User: The target is a lipocalin-like domain-containing protein from Thalassotalea.

Target sequence: MGLNKPYNRALLVGDWFSTATNEQGDSLSEFAHLSADGSFEFRFVRQNKAGELIEEAIEYGDWGLVGNVHFTITKSEFIENEHFAADLNDENNYHAYHVTRLDSHVFVYQHVETQEEYVLRRLSPSVGMC

Starting minibinder: QERKIELDVNPGTAEDLLEQIKELFRKYDNFTSEEIKYIKEAIRKTAKNRPEEYFLLREFNRLMREAYANQ

Here is the predicted structure of the unmutated complex.
């Protein structure tokens, strides 16, 4: 276990994804864009078995990495063609995680409260990301 | 009103949790801040990834708004 192991913030900058299938066979995916300026864009997508979009939302906010702690603050959302400011008094807009693995391909982090572990995999840069 | 809301997060599927939450809304017309925090924590513990957590929280918030509108 890498207790107190600092992780390289520059490795987090970029594009990441994860996907899982629920009990109904829907895919539940995240596409995360973490910018060097400390901003993020998290796109959440639910698709049925046929690949049709059921629902989609985008969170925007600030992220950081201090030592082995990754944190995010959601500041706004885009849902159904509308923008909404996040309620800054809602603690569900604040997340902290312990990073357990970070390299050029894989990012593993664990929620400090629930101990749930999440895995993101790096996406190759898209044509429009220059 | 002294009650204790309990949610069973074992076996820990999102569908099971959401059904338990819907049962709570059938029994009660509002929740304390502490109860809301408890429900949100159960959602976080049950969700398999960030998208599932996000969509479960969104559904819980919709149920809250619906319950409030019927008062």
């Amino acid at each position: 276990m890498g207790l107190n192991k600092p992780y390289n913030r520059a490795l987090l900058v970029g594009d990441w994804f994860s996907t899982a299938t629920n009990e109904q066979g829907d895919s539940l995916s995240e596409f995360a864009h973490l910018s060097a300026d400390g901003s993020f864009e998290f796109r959440f997508v639910r698709q049925n078995k046929a690949g049709e979009l059921i629902e989609e939302a985008i969170e925007y906010g600030d992220w950081g990495l201090v030592g082995n702690v990754h944190f995010t603050i959601t500041k706004s959302e885009f849902i159904e063609n509308e923008h909404f400011a996040a309620d800054l008094n809602d603690e569900n807009n604040y997340h902290a995680y312990h990073v357990t693995r970070l390299d050029s391909h894989v990012f593993v982090y664990q929620h400090v409260e629930t101990q749930e572990e999440y895995v993101l995999r790096r996406l190759s840069p898209s044509v429009g990301m220059c | 009103q002294e009650r204790k809301i309990e949610l069973d997060v074992n076996p820990g599927t999102a569908e099971d949790l959401l059904e338990q939450i819907k049962e709570l809304f059938r029994k009660y017309d509002n929740f304390t801040s502490e109860e809301i925090k408890y429900i949100k924590e159960a959602i976080r513990k049950t969700a398999k990834n960030r998208p599932e957590e996000y969509f479960l929280l969104r559904e819980f918030n919709r149920l809250m708004r619906e319950a409030y509108a019927n008062q």

All structures and binding effects here are computed predictions, not laboratory measurements.

In the first step, would A14P, K37Q and Y54L in the binder change how it binds?

Reply: Yes, it is predicted to bind far more weakly, with no reliable pose. In the starting binder, Tyr54 lies against target Phe44, Ala57, Glu59 and Glu77, hydrogen-bonding to the last, while Lys37 meets target Glu91 and Ala14 has no steady partner. Leucine lacks tyrosine's ring and hydroxyl, and proline restricts the backbone, but no single cause is isolated. The starting design remains the parent sequence.

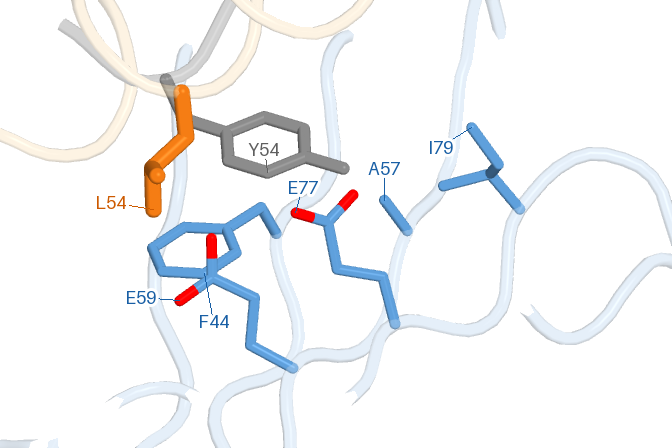
Y54L is shown near target Phe44, Glu59 and Glu77, with the old side chain gray, the new one orange and target residues blue. Only one of the repeated predictions is pictured each time, with dashes for its possible hydrogen bonds; the text follows the consensus of the predictions, so the two can differ.

User: Are E53D and L57I gain-of-affinity substitutions?

Reply: No, together they reduce predicted affinity and are dropped. Binder Glu53 grazes target His95 and Tyr118, whereas the shorter aspartate has no steady contact; position 57 has none either way. The binder shifts, its Glu15 leaving target Gln24 and its Arg44 trading target Thr114 for contacts with Glu91, Asn92 and Glu113. Even peripheral residues may help set the pose.

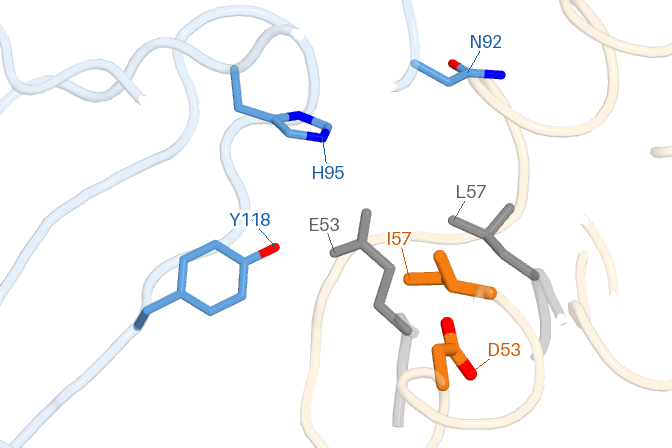
E53D and L57I are shown with target Asn92, His95 and Tyr118.

User: Should K37I with R50Q be considered a gain-of-binding variant?

Reply: No, it loses much of its predicted binding and cannot be placed with confidence. The parent sequence, which stays, rests Lys37 on target Glu91 and Arg50 on target Phe44, with a salt bridge from that arginine to target Glu59. Removing two positive charges facing an acidic surface is a plausible cause.

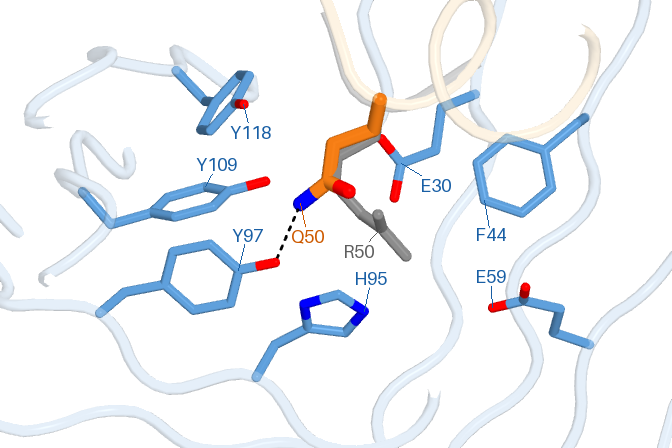
R50Q is shown with target Glu30, Phe44 and Glu59.

User: Would K37A, R50A and L57W leave the binder binding any differently?

Reply: Yes, far more weakly in the prediction, so they are discarded. Alanine cannot reproduce the reach of binder Lys37 toward target Glu91, or the salt bridge from binder Arg50 to target Glu59. Tryptophan adds bulk where binder Leu57 has no steady contact. No dependable pose emerges to show new interactions.

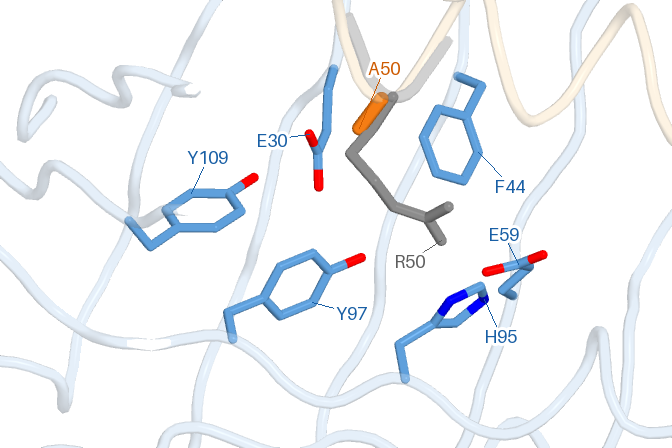
R50A appears beside target Glu30, Phe44 and Glu59.

User: Is K40Q, K45I and E53Y a gain-of-affinity combination?

Reply: No, computed affinity falls sharply and the binder's placement becomes uncertain. Binder Lys40 pairs with target Asp90 and touches Asn92, while binder Lys45 only brushes target Glu116, and binder Glu53 skims target His95 and Tyr118. Lost positive charge or the bulky tyrosine could be responsible. The parent sequence stands.

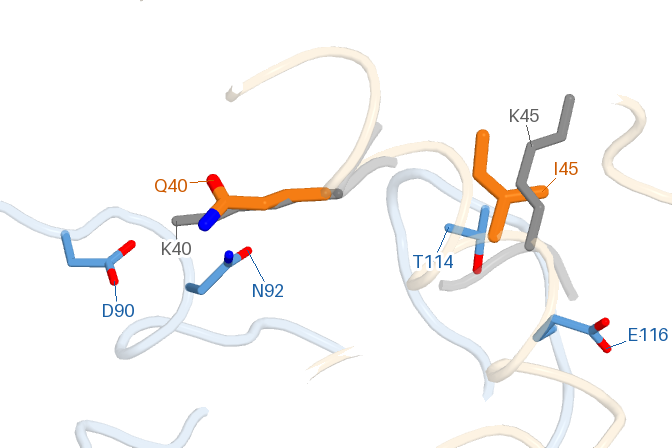
K40Q and K45I are laid onto the parent's pose near target Asp90, Asn92 and Glu116.

User: Does E41Q with F55W count as a gain-of-binding variant?

Reply: No, it loses modelled binding and is set aside. Binder Gln41 removes a negative charge near target Glu113 and just reaches Glu91. Binder Phe55 lies across target Leu28, Phe44, Val45, Arg46 and Glu55; tryptophan gives up Leu28 and Val45 and adds Glu56, suggesting a poorer fit. Binder Asn49 also loses its hydrogen bond to the target's Leu28 backbone, and binder Glu15 and Glu59 approach like charges.

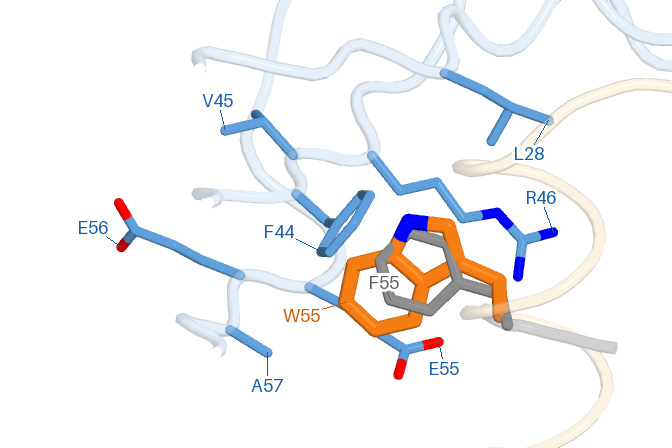
F55W is shown against target Leu28, Phe44, Arg46 and Glu55.

User: Would E41L, R44A and A47I make any difference to binding?

Reply: Yes, predicted binding is much weaker, with no trustworthy pose, so the parent sequence stays. Binder Arg44 hydrogen-bonds to target Asn92 and leans on Thr114, which alanine is unlikely to replace. That may outweigh any relief from removing binder Glu41 near target Glu113. Isoleucine also enlarges binder Ala47, a loop residue that skims target Glu116.

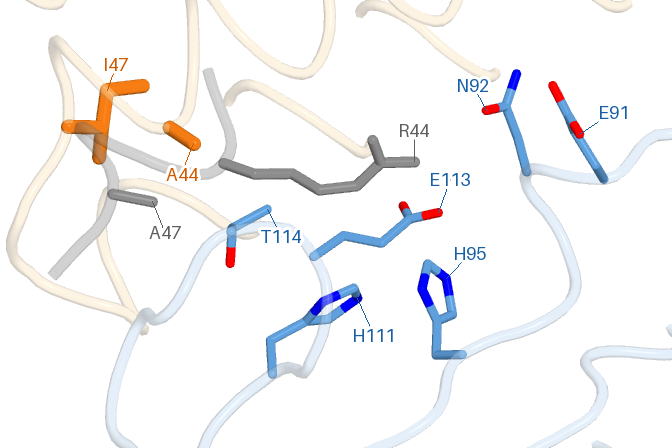
R44A and A47I appear with target Asn92, Glu113 and Thr114.

User: Do P51Y and E53S bring a gain in affinity?

Reply: No, they greatly reduce expected affinity and are not kept. Pro51, early in the binder's third helix, sits against target Leu28, Ser29, Glu30 and Phe44. Tyrosine may be too large there, though the variant has no reliable pose to confirm this, and serine simultaneously replaces the lightly engaged binder Glu53.

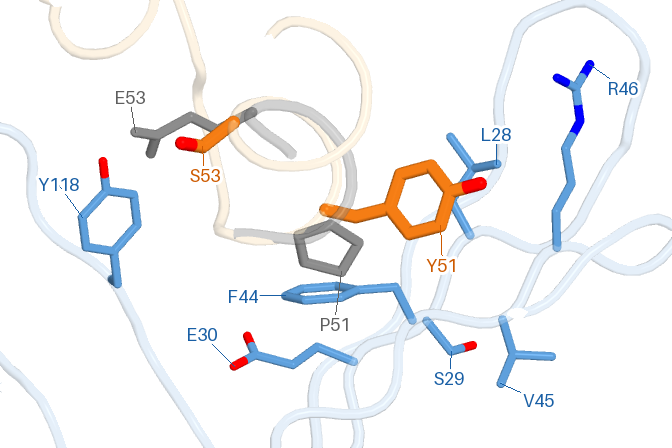
P51Y and E53S are shown with target Leu28, Glu30, Phe44 and Tyr118.

User: Should E15Y with E53D be considered a gain-of-binding variant?

Reply: No, it is predicted to lose binding, leaving the parent sequence in place. In the binder's first helix, Tyr15 still touches target Gln24 but moves its hydrogen bond from there to Asn22, while Asp53 finds no steady partner. The pose shifts toward target Glu116 and Tyr118, at the expense of binder Arg44, Asn49 and Arg50 contacts with target Thr114, Leu28 and Glu59, respectively. The exchange appears unfavorable.

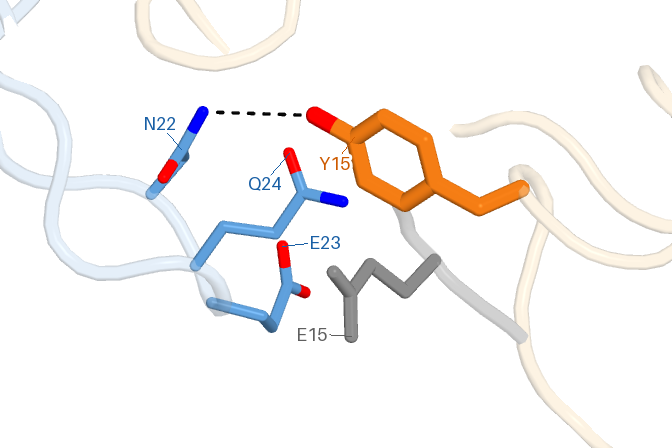
E15Y appears beside target Asn22, Glu23 and Gln24.

User: Would a binder carrying T13R, N49I and P51V bind any differently?

Reply: Yes, more weakly by prediction, so none is carried forward. Binder Arg13 turns a simple contact with target Glu23 into a salt bridge, and binder Glu15 swaps a hydrogen bond to target Gln24 for a salt bridge with Arg46. Binder Ile49 touches target Ala20 but loses the hydrogen bond to Leu28, while binder Val51 and Arg44 lose target Glu30 and Thr114, respectively. The new charge pairs apparently do not compensate.

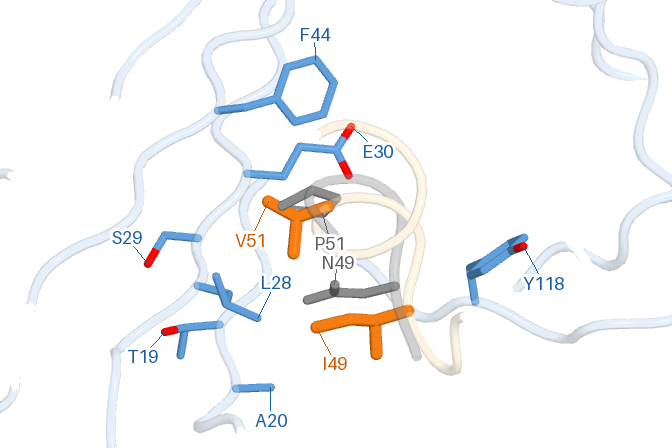
P51V and N49I are shown with target Ala20, Leu28, Glu30 and Phe44.

User: Are R50Q and L57F gain-of-affinity substitutions?

Reply: No, modelled affinity drops steeply, no pose is convincing, and the pair is rejected. Glutamine cannot keep binder Arg50's salt bridge to target Glu59, and phenylalanine enlarges the unengaged binder Leu57. Arg50 may help anchor this parent's pose, but it has never been changed alone.

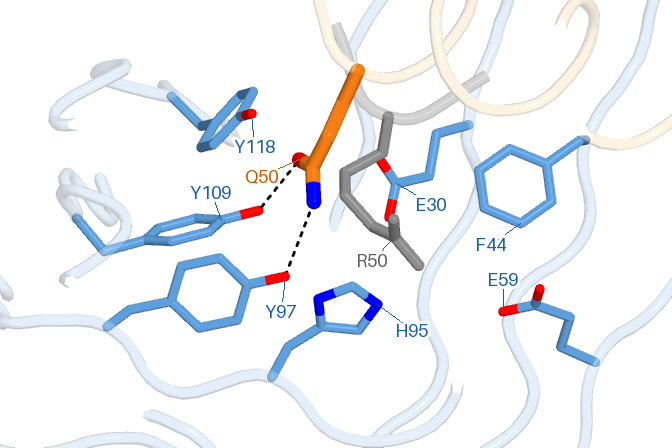
R50Q appears among target Glu30, Phe44, Glu59 and Tyr118.

User: Is R44T with K45E a gain-of-binding variant?

Reply: No, it suffers a large predicted loss and has no clear placement. Threonine is probably too short to reach binder Arg44's partners, target Asn92 and Thr114, and K45E puts an acid where lysine grazes target Glu116. Both make the second helix less positive, which likely suits this acidic region poorly. The parent sequence is retained.

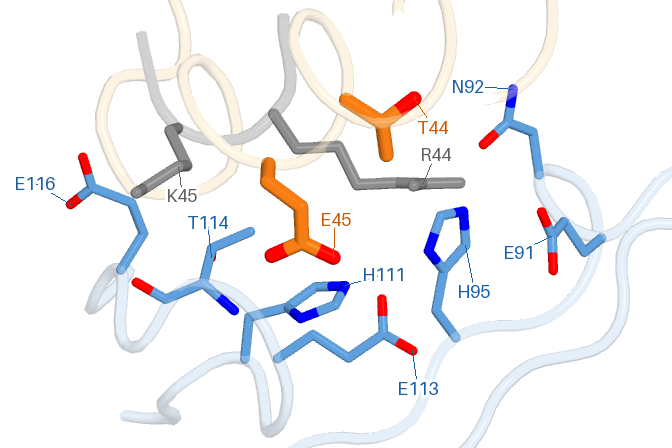
R44T and K45E are overlaid on the parent's pose near target Asn92, Thr114 and Glu116.

User: Would K45H and F55N alter binding?

Reply: Yes, it is expected to weaken, so both are dropped. The new contacts are unknown because the pose is uncertain. Binder Lys45 hardly touches target Glu116, whereas binder Phe55 covers the patch around target Leu28 and Phe44. Exchanging that ring for a small polar amide seems the likelier cause.

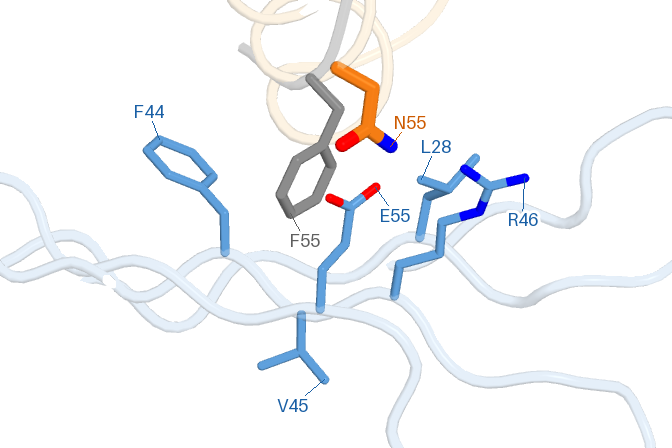
F55N is laid onto the parent's pose beside target Leu28, Phe44 and Arg46.

User: Is K40R with R58L a gain-of-affinity pair?

Reply: Yes, predicted affinity improves, and this variant becomes the parent sequence. Binder Arg40 stays against target Asn92 without lysine's salt bridge to Asp90. Binder Leu58 stays against target Ile79 without arginine's salt bridge to Glu55. Leucine may suit that nonpolar neighbor better, but the contacts do not really explain the gain: binder Asn49 also loses its bond to target Leu28, and binder Pro51 leaves target Phe44.

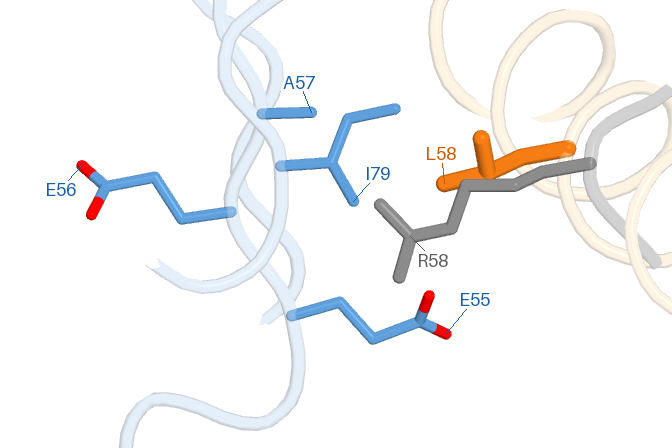
R58L is shown with target Glu55, Ala57 and Ile79.

User: Should P51L with N61K be considered a gain-of-binding variant?

Reply: Yes, it gains computed binding, and both substitutions join the parent sequence. Binder Leu51 keeps proline's contacts with target Leu28, Ser29 and Glu30 and adds Thr19 and Phe44. Binder Lys61 forms a salt bridge with target Glu77, where asparagine has no steady partner. Broader packing and the charge pair may both help. Meanwhile, binder Arg44 pairs with target Glu116, which binder Glu53 also approaches, and binder Arg50 releases target Phe44 and Glu59.

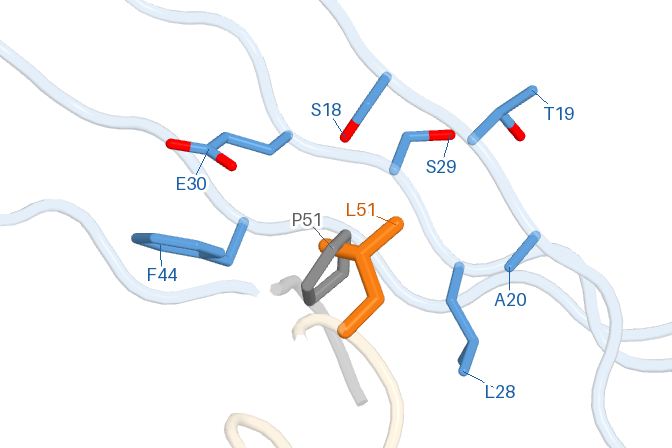
P51L appears against target Thr19, Leu28, Glu30 and Phe44.

User: Would E15R and F55Y leave binding any different from that of the parent sequence?

Reply: Yes, it is predicted to be far weaker, with no credible pose, and neither is kept. Tyrosine adds a hydroxyl that may be hard to accommodate where binder Phe55 meets target Leu28, Phe44 and Val45. However, E15R also reverses a charge beside target Gln24, so the cause is unresolved.

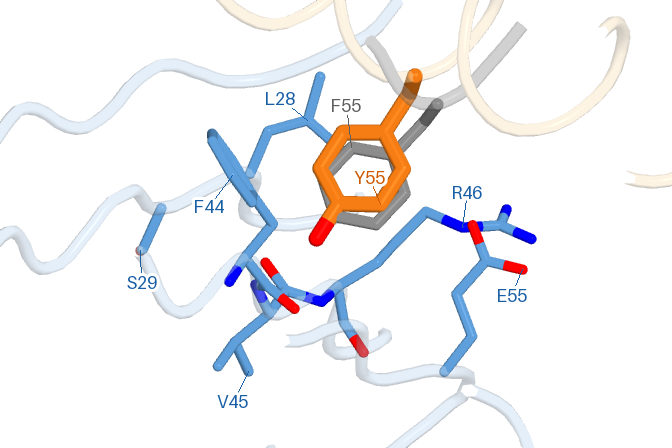
F55Y is shown with target Leu28, Phe44, Val45 and Arg46.

User: Do L51V and E53N raise affinity?

Reply: No, they lower modelled affinity, and the parent sequence holds. Binder Val51 no longer reaches target Thr19, and binder Phe55 and Leu58 lose target Leu28 and Ala57, respectively. Binder Tyr54 switches its hydrogen bond from target Glu59 to Glu77. Binder Asn53 removes a like charge near target Glu116 but makes no steady contact. Reduced packing may outweigh that relief.

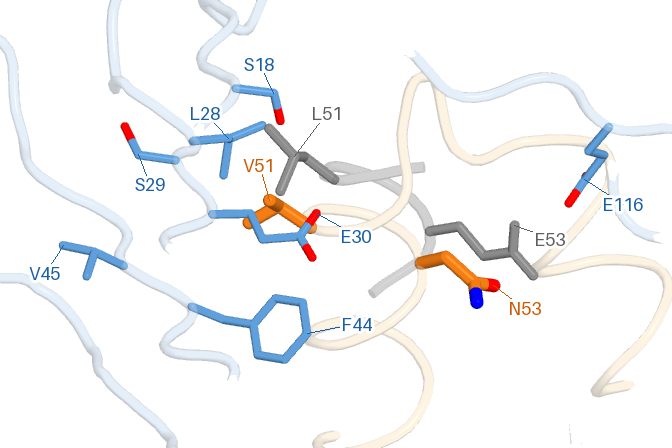
L51V and E53N appear with target Leu28, Glu30, Phe44 and Glu116.

User: Do K48R, R50P and R62K make a gain-of-binding variant?

Reply: Yes, it gains predicted binding and becomes the parent sequence. Where binder Lys48 only grazes target Glu23, arginine rests on it and hydrogen-bonds to the backbone of target Thr21 and Asn22. Binder Lys62 keeps arginine's contact with target Glu80 and adds salt bridges to it and Glu55. Binder Pro50 gives up a salt bridge to target Glu30, keeps Tyr118 and adds Glu116. Proline often suits a helix start, and Arg50 may be more dispensable with its Glu59 pairing already gone. Binder Ala14 and Asn49 also gain hydrogen bonds to target Glu23 and Thr21, respectively. No substitution can be credited alone.

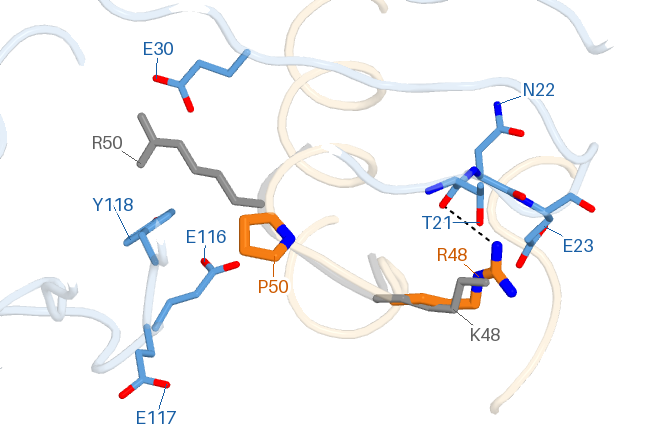
R50P and K48R are shown with target Thr21, Asn22, Glu23, Glu116 and Tyr118.

User: Would K27E and K37R leave the binder binding any differently?

Reply: No, predicted binding is essentially the same, so the parent sequence is unchanged. Binder position 27 has no steady target contact with either charge, and binder Arg37 preserves lysine's salt bridge to target Glu91. Either positive side chain seems to serve.

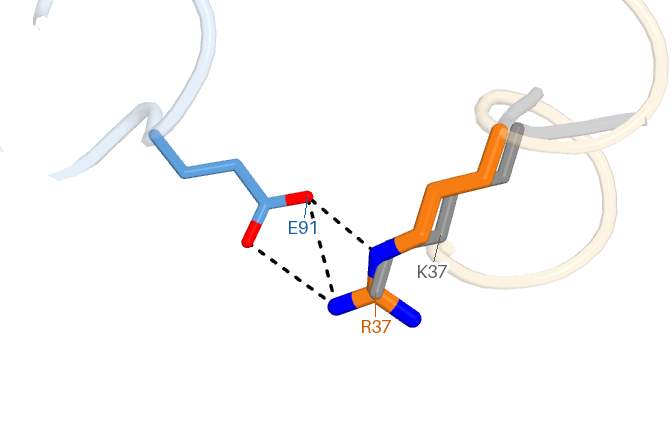
K37R appears beside target Glu91.

User: Which design is best overall?

Reply: It carries K40R, K48R, R50P, P51L, R58L, N61K and R62K. It is predicted to bind far better than the starting design, with a confidently modelled interface.

Final sequence: QERKIELDVNPGTAEDLLEQIKELFRKYDNFTSEEIKYIREAIRKTARNPLEEYFLLLEFKKLMREAYANQ

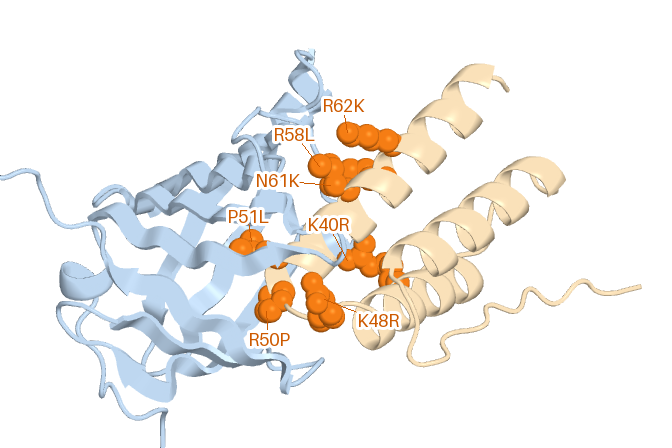
The whole final complex shows the target in pale blue, the binder in pale orange and the side chains that differ from the start as orange spheres.

User: What does this target want from a binder?

Reply: The predictions favor a nonpolar center ringed by positive charge, though every step combines substitutions, so individual preferences are inferences.

The binder's third helix supplies the center. Leucine at 51 and phenylalanine at 55 cover target Leu28 and Phe44, tyrosine at 54 combines ring packing with a hydrogen bond to target Glu59, and leucine at 58 meets target Ala57 and Ile79. In this setting, proline at 50 fits against target Glu116 and Tyr118.

Around it, long basic side chains are favored. Binder Lys37 pairs with target Glu91, binder Lys61 and Arg65 with target Glu77, and binder Lys62 with target Glu55 and Glu80. Binder arginines at 40, 44 and 48 reach target Asn92, Thr114 and the backbone around Thr21, respectively.

The predictions disfavor variants that remove the binder's positive charge at 37, 40 or 44, put valine or tyrosine at 51, or replace Tyr54 or Phe55. Those replacing binder Glu15 or Glu53 also fare worse, so even an apparently awkward acid should be changed with caution.